Side-chain swaps in a minibinder against shikimate kinase

The binder covered a surface near the C-terminus of shikimate kinase from Limosilactobacillus fermentum. The surface comprised the largely hydrophobic face of a helix, an adjacent strand, and loops bearing charged side chains. The binder was a 66-residue chain with two helices joined by a loop. Every structure and binding outcome described here was computed, and none was measured by experiment.

Target sequence: MNLILVGFMGSGKTTVSTLLGEALQQPVYDLDDEVEKAACKPIPQIFADDGEASFRDLEHSALKEVVKRRQGILATGGGTPVAERNQRLLEHAQAPVILLTASPAETARRLGDGEGRPLASKLTPAELADLQDARRPAYDRCADLTIRTDKLSPTAVAKLIIAFLRIHQDQSA

Starting binder sequence: MDIEKELKEALEKFEKDFEKMKEFINKEFSEDGDEDLLEELIKSFTKYFKKEKKEIIEKYKKKIKQ

Predicted starting complex, target first:
């Protein structure tokens, strides 16, 4: 794995990971997609059939496998770093872990314009801000580098990460 | 090559790479005139590179003990 992105919903992980995969000619992995592949059904159906605990077990197993892949850009789910077992996987990953953040106001603006995720469609803006704040310590524990995206285009974020990866990879002896 | 020379060379390369990253950030993001953004980006990468420097030093301390 070349890079791992963490962050709350609306932080731009998906858009940035897509841009990086194109620019670096690397495979892009979305952890939620890897979970759905393993379960052979969409995440809402996993919750309905098997419950959240089963989803979190599948998420952990998928994360454990995917971080071992030789190349790629991994975008994690917004809740992925919350579980301690997942934090340990991220801390011991050979790839840099980058946290993408946005202010609660910017998060609300981005999610209001976009397609709702299951949790986002069920939460008020105040509840989203509370959830974002509650998850921040988990993000901070596993992240090697934090980038606040409020004033940055996805292209600007990608340029910054590409420069970082080139310098970081050149440090490998 | 002795371990002390290797550490010195690793730290020199590290400092050079950190300066390269700061130069890139200044070049790419100073044109917007947003000093708070520039300062925040420099702070974030400085934190990363300080941690990396500690890890380089600890790696070579472990080698010396062997």
């Amino acid at each position: 794995m070349n890079l791992i992105l963490v962050g709350f919903m609306g932080s731009g992980k998906t858009t940035v990971s897509t841009l990086l995969g194109e620019a670096l000619q690397q495979p892009v992995y979305d952890l939620d997609d890897e979970v759905e592949k393993a379960a052979c059904k969409p995440i809402p159906q996993i919750f309905a059939d098997d419950g959240e605990a089963s989803f979190r077990d599948l998420e952990h197993s998928a994360l454990k496998e995917v971080v071992k892949r030789r190349q790629g850009i991994l975008a994690t789910g917004g809740g992925t770093p919350v579980a301690e077992r997942n934090q340990r996987l991220l801390e011991h990953a050979q790839a840099p872990v980058i946290l993408l953040t946005a202010s609660p106001a910017e998060t609300a603006r981005r999610l209001g314009d976009g397609e709702g995720r299951p949790l986002a469609s069920k939460l008020t803006p105040a509840e989203l801000a509370d959830l974002q704040d509650a998850r921040r310590p988990a993000y901070d524990r596993c992240a090697d580098l934090t980038i606040r995206t409020d004033k940055l285009s996805p292209t600007a974020v990608a340029k910054l990460i590409i420069a970082f990866l080139r310098i970081h990879q050149d440090q490998s002896a | 090559m002795d371990i002390e020379k290797e550490l010195k060379e690793a730290l020199e390369k590290f400092e050079k790479d950190f300066e390269k990253m700061k130069e890139f950030i200044n070049k790419e993001f100073s044109e917007d005139g947003d000093e708070d953004l520039l300062e925040e980006l420099i702070k974030s990468f400085t934190k990363y590179f300080k941690k990396e420097k500690k890890e380089i030093i600890e790696k070579y301390k472990k080698k010396i003990k062997q």

Residues numbered up to 66 belong to the binder, and those from 144 upward to the target. At the start, Met21, Phe24, Ile25 and Phe29 of the binder's first helix lay against the target helix, which presented Lys159, Leu160, Ala163, Phe164 and Ile167. The second helix ran along the target strand, Leu145 to Arg148. Each mutant was made from the best design so far and compared with it.

1. K13R+E28D+E52D made predicted binding much weaker. Lys13 and Glu28 in the first helix and Glu52 in the second had only grazed the target. Arg13 still brushed Gln171, Asp52 lost touch with His168, and Asp28 gained a salt bridge to Lys159. These small changes at the rim did not explain so large a loss. Aspartate suits helices less well than glutamate, so the cost may have arisen within the binder.

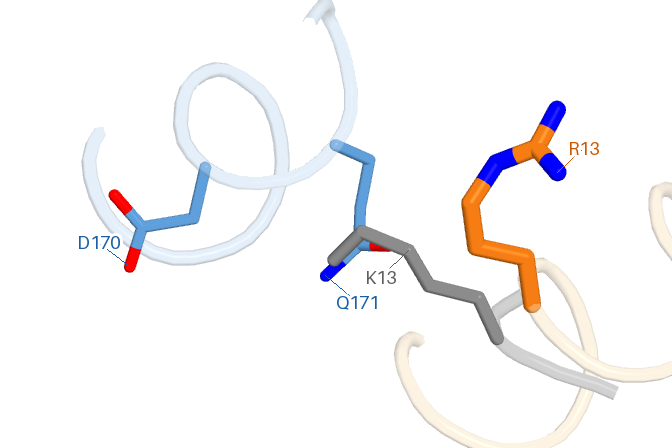
K13R beside target Asp170 and Gln171, with the old side chain in gray, the new one in orange and the target's residues in blue. Only one of the repeated predictions is pictured each time, with dashes for its possible hydrogen bonds; only those that persist from model to model count as bonds in the text.

2. D17E+E28Y+K51A was strongly disfavored by the calculation. In the first helix, Asp17 had rested against Ile167 and hydrogen-bonded to Gln171; in the second, Lys51 had formed a salt bridge with Asp144. The mutant could not be placed reliably on the target, so its contacts were unknown. Alanine could not have kept the salt bridge, although the longer Glu17 or bulky Tyr28 may also have contributed.

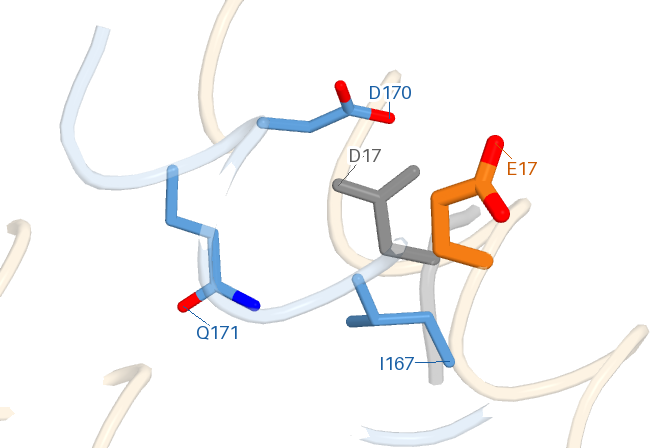
D17E with target Ile167, Asp170 and Gln171.

3. With K20R+E40R+K51Y, predicted binding was greatly reduced. Lys20 had made only slight contact with Ile167, but Glu40 in the second helix had paired with Arg148, and Lys51 with Asp144. No dependable model of the complex emerged. The swaps removed the binder's half of both ion pairs, and Arg40 would probably have faced a like charge on the target.

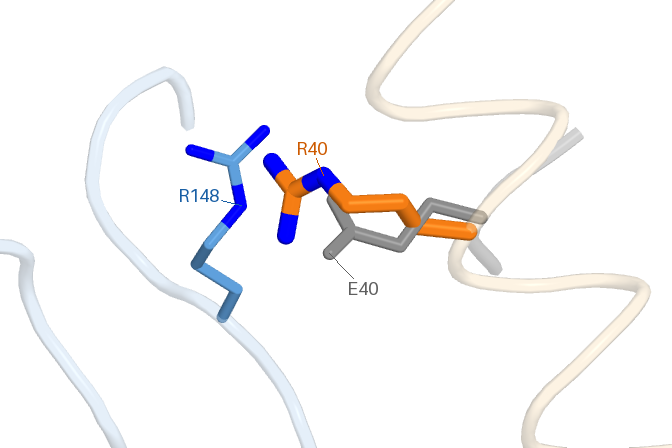
E40R and target Arg148, with the mutant overlaid on the earlier design's pose.

4. Predicted binding was far weaker for M21K+K51L+E52D. Met21 had nestled against Ala163, Phe164 and Ile167, in the middle of the target's hydrophobic face. The mutant's position was uncertain. Lysine is as flexible as methionine, but burying its charge there would probably have been costly, and Leu51 could not pair with Asp144.

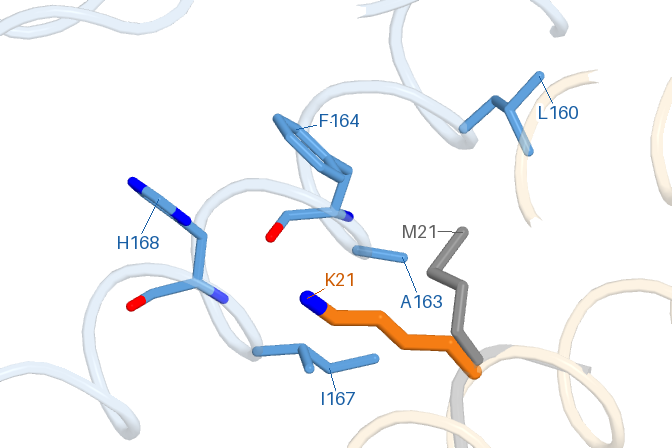
M21K near target Leu160, Ala163, Phe164, Ile167 and His168, with the mutant superimposed on the earlier design's pose.

5. The calculation strongly disfavored D17Q+D34V+E52A. Asp34, in the binder's loop, had formed a salt bridge with Lys151, while Asp17 and Glu52 lay near the far end of the target helix. The model gave no trustworthy arrangement of the two chains. Losing the loop's ion pair was one plausible cause, but all three swaps removed a negative charge and their effects could not be separated.

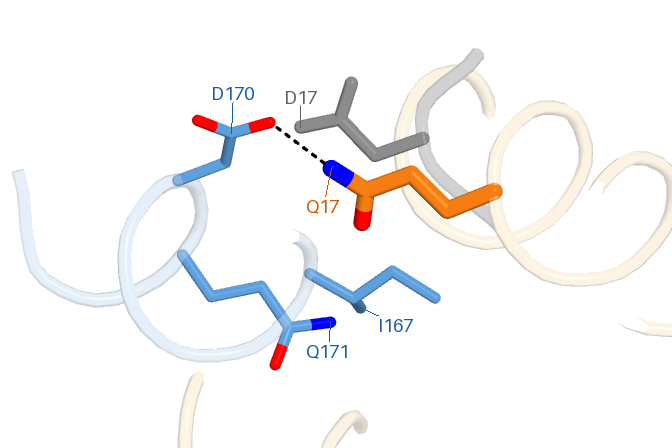
D17Q alongside target Ile167, Asp170 and Gln171.

6. F14L+F29Y+F45Y improved predicted binding. Phe14 had just reached Gln171, and Leu14 made no lasting contact. Near the end of the first helix, Tyr29 kept the old ring's contacts with Leu152 and Leu160, added Ala156, and hydrogen-bonded to the backbone of Ala156 and Leu160. In the second helix, Tyr45 gave up Leu160 but stayed against Leu145 and Phe164, and took over the hydrogen bond to His168 from Tyr48. Leu37 also came to rest on Arg148. Tyrosine probably suited these sites by preserving aromatic packing while offering a hydroxyl to nearby polar groups, though no swap was tested alone. All three were carried forward.

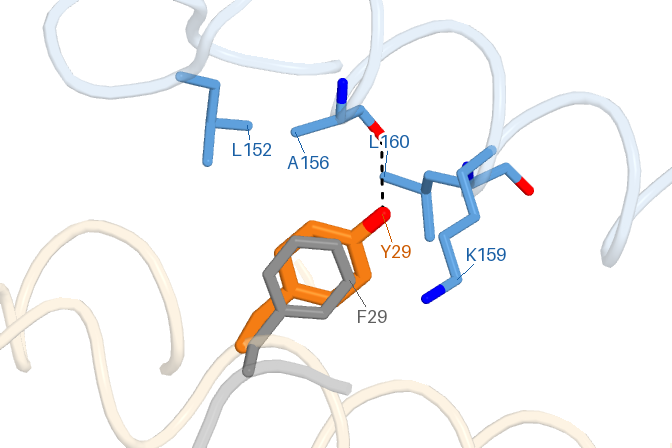
F29Y among target Leu152, Ala156, Lys159 and Leu160.

7. F24R+D34N+Y48A was predicted to bind much more weakly. In the best design so far, Phe24 covered Lys159, Leu160 and Ala163, Tyr48 lay against Asp144, Phe164 and His168, and Asp34 paired with Arg148. The mutant found no well-defined placement. It had lost an aromatic ring from each helix and a charge from the loop, and Arg24 would probably have put a positive charge near Lys159.

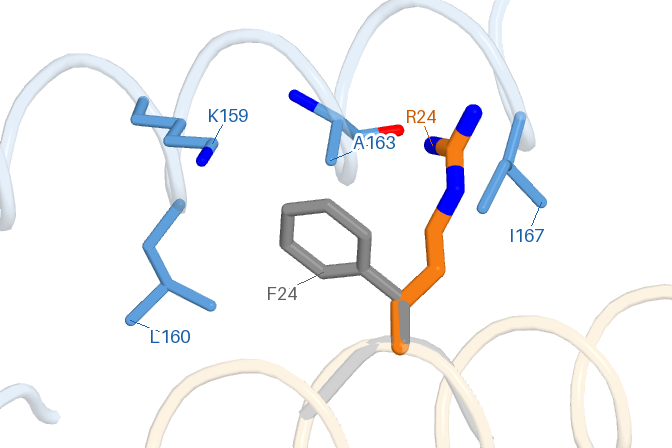
F24R with target Lys159, Leu160, Ala163 and Ile167, the mutant being laid over the earlier design's pose.

8. For M21I+I25L+L37E, predicted binding fell sharply. Met21 had filled its hydrophobic site, Ile25 had only skimmed Leu160, and Leu37 in the second helix had leaned on Arg148 and Leu152. How the mutant would sit was unresolved. Branched isoleucine may have lacked methionine's reach, and Glu37 would have brought a charge close to Leu152, even if Arg148 could partly offset it.

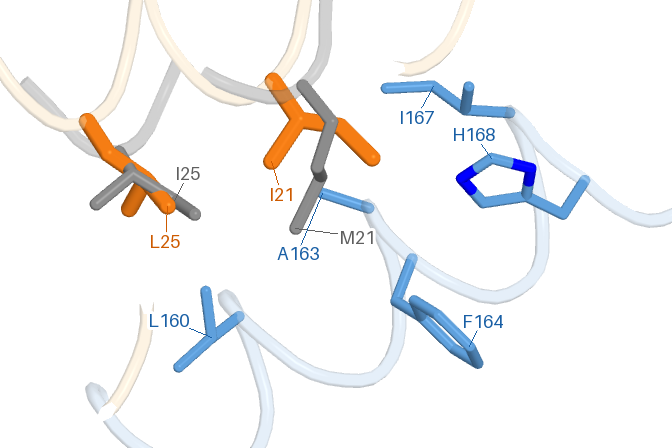
M21I and I25L near target Leu160, Ala163, Phe164, Ile167 and His168, with the mutant overlaid on the earlier design's pose.

9. D32K+L37F+L41R reduced predicted binding. Lys32 lost the faint contact that Asp32 had made with Leu152. Phe37 stayed on Arg148 but exchanged Leu152 for Asp150 and Lys151. In the second helix, Leu41 had touched Leu160, whereas Arg41 lay against Arg148 and Leu152 and hydrogen-bonded to the backbone of Arg148 and Asp150. The new polar contacts apparently did not repay the lost hydrophobic packing.

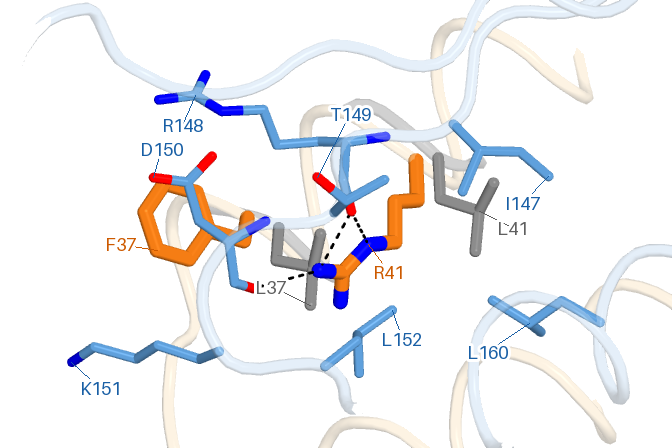
L41R and L37F beside target Ile147, Arg148, Thr149, Asp150, Lys151, Leu152 and Leu160.

10. Predicted binding was weaker with K20D+M21A+L41N. Asp20 lost the contact of Lys20 with Ile167, and Ala21 scarcely reached Ala163 and Ile167. Asn41 left Leu160 and hydrogen-bonded to the backbone of Arg148. The binder shifted, gaining some packing through Ile25 and Glu28 but parting Phe24 from Ala163, breaking a Glu28 salt bridge to Lys159, and bringing Asp17 near the like-charged Asp170. Thinner coverage of the target helix was a likely cause.

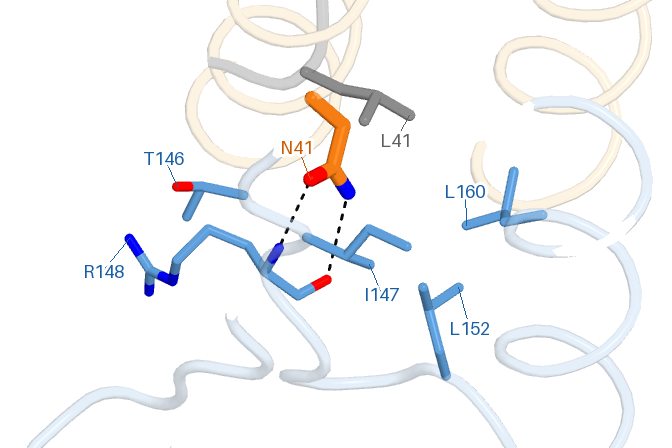
L41N with target Thr146, Ile147, Arg148, Leu152 and Leu160.

11. M21L+E40M+S44D was heavily disfavored by the calculation. Besides the packing of Met21 and the salt bridge of Glu40, the swaps affected Ser44, whose hydroxyl had hydrogen-bonded to the strand backbone at Thr146. No reliable complex was obtained. Met40 could not form an ion pair and Asp44 lacked the hydroxyl, so the loss could not be assigned to the conservative swap at position 21.

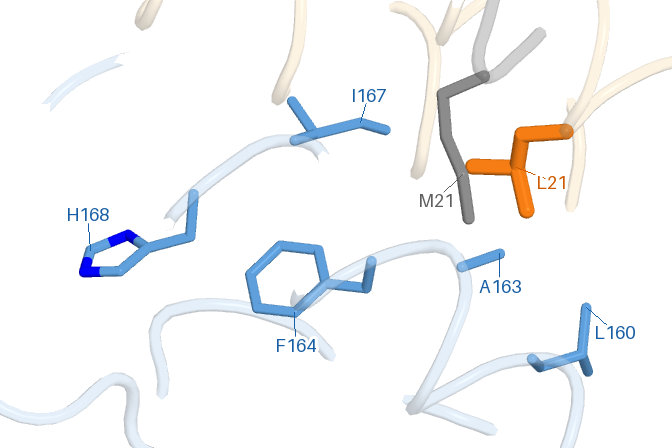
M21L near target Leu160, Ala163, Phe164, Ile167 and His168.

12. K13R+F24M+E40N gave far weaker predicted binding. Arg13 lost a marginal contact with Asp170 and Gln171. Met24 kept Leu160 but no longer covered Lys159 or Ala163, and the shorter, neutral Asn40 lost Arg148 altogether. The result suggested that the breadth of the ring at position 24, the charge at position 40, or both had mattered.

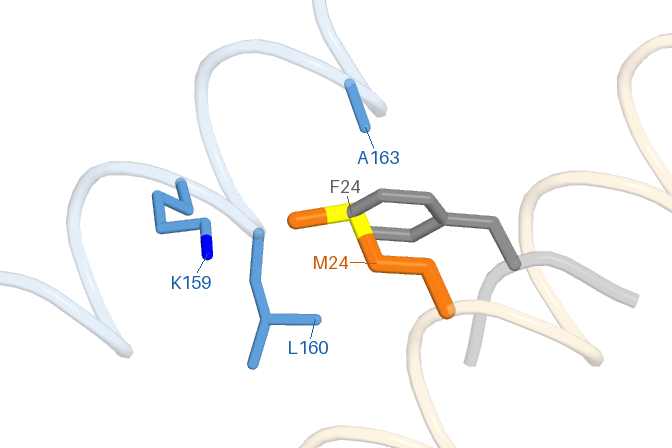
F24M against target Lys159, Leu160 and Ala163.

13. Predicted binding was stronger with E6Q+D32V+L38K. Neither position 6 in the first helix nor position 38 in the second touched the target steadily, before or after. At the end of the first helix, Val32 brushed Lys151 as well as Leu152. Elsewhere, Glu28 gained contact with Leu160 and Leu41 with Leu145, while Tyr29 lost its backbone hydrogen bonds, which were therefore apparently dispensable. The swapped residues' own contacts did not explain the gain, which may have come indirectly from how the helices settled. All three swaps were retained.

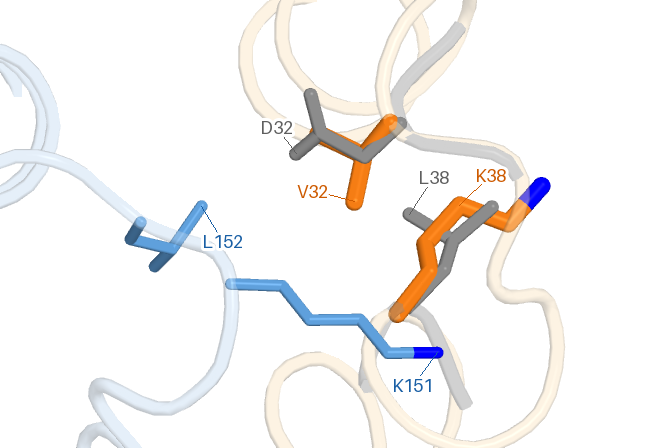
D32V and L38K with target Lys151 and Leu152.

14. M21Y+L37M+Y48Q was disfavored by the calculation. Tyr21 kept methionine's contacts, reached Leu145 and His168, and hydrogen-bonded to the backbone of Leu160. Met37 added Lys151 and Leu152 to its contact with Arg148. Gln48, however, kept only Asp144, leaving Phe164 and His168. The Lys51 salt bridge also disappeared, as did the packing of Glu28 on Leu160 and Asp34 on Lys151. Losing the ring at position 48 may have outweighed the gains, or Tyr21 may have crowded the interface.

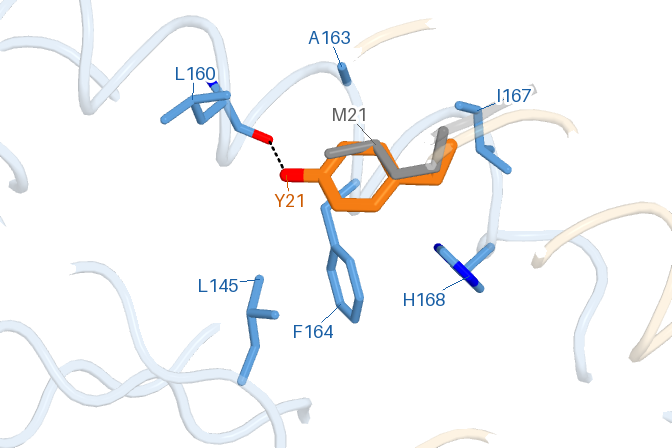
M21Y among target Leu145, Leu160, Ala163, Phe164, Ile167 and His168.

15. With E39Y+L41Q+E58A, predicted binding was reduced. Positions 39 and 58 in the second helix stayed clear of the target. Leu41 had spanned Leu145 and Leu160, whereas Gln41 lay against Ile147 and hydrogen-bonded to the backbone of Thr146. Like arginine and asparagine before it, glutamine traded Leu160 for the strand backbone, supporting the inference that this site preferred a hydrophobic side chain.

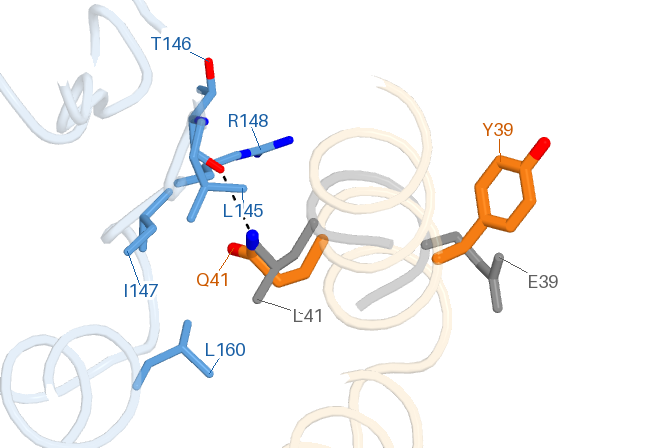
L41Q and E39Y with target Leu145, Thr146, Ile147, Arg148 and Leu160.

16. M21A+S44A+K65A greatly weakened predicted binding. Ala21 again lost Phe164 and only grazed Ala163 and Ile167, Ala44 could not hydrogen-bond to Thr146, and position 65 remained away from the target. The binder shifted, drawing Asp17 and Lys20 off Ile167 and Phe24 off Ala163. Lys13 gained a salt bridge with Asp170 and Val32 settled on Lys151, but Asp17 also approached Asp170. Both helices had probably lost an anchor.

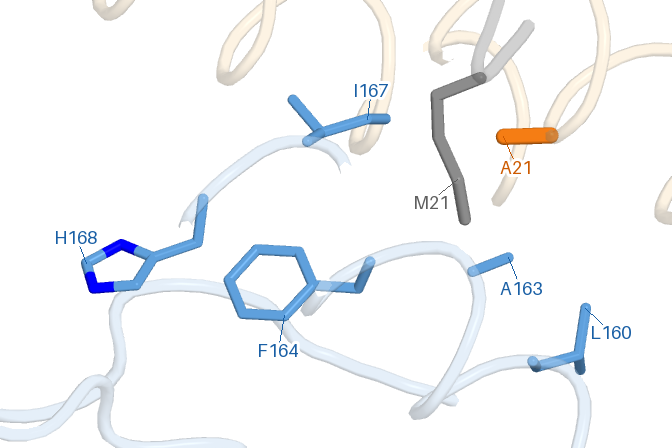
M21A near target Leu160, Ala163, Phe164, Ile167 and His168.

The best design overall was mutant 13, which carried E6Q+F14L+F29Y+D32V+L38K+F45Y relative to the start. Its predicted binding was far stronger than that of the starting design, and its interface was modelled with confidence.

Final binder sequence: MDIEKQLKEALEKLEKDFEKMKEFINKEYSEVGDEDLKEELIKSYTKYFKKEKKEIIEKYKKKIKQ

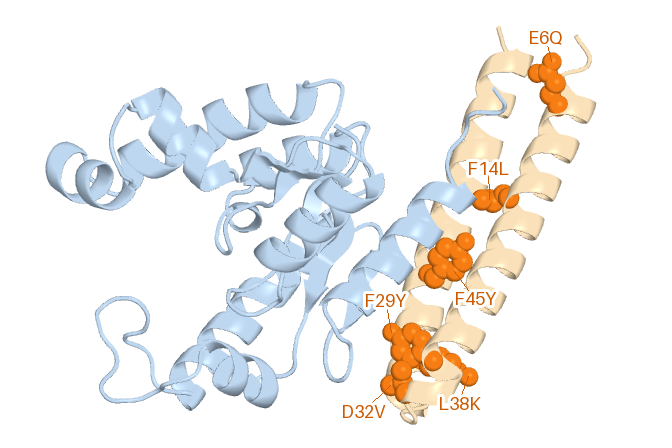
The whole final complex, with the target in pale blue, the binder in pale orange, and side chains that differ from the start as orange spheres.

Because the swaps came in groups, preferences at single positions remained inferences. The predictions favored broad hydrophobic coverage of the target helix: a long, flexible Met21 against Ala163, Phe164 and Ile167, an aromatic Phe24 over Lys159, Leu160 and Ala163, and a nonpolar Leu41 between Leu145 and Leu160. They favored tyrosines at position 29, against Leu152 and Leu160, and at positions 45 and 48, around Phe164 and His168, with Tyr45 hydrogen-bonding to the histidine. Asp17 and Lys20 flanked Ile167, and Leu37 rested on Arg148.

Around this core, the predictions favored a small hydroxyl at Ser44 for the Thr146 backbone, together with complementary charges: Glu28 for Lys159, Asp34 for Lys151, Glu40 for Arg148 and Lys51 for Asp144. They disfavored mutants that shrank or charged position 21, removed the ring at 24 or 48, made position 41 polar, or neutralized or reversed the charges at 34, 40 and 51. Extra hydrogen bonds did not rescue predicted binding when hydrophobic packing was given up.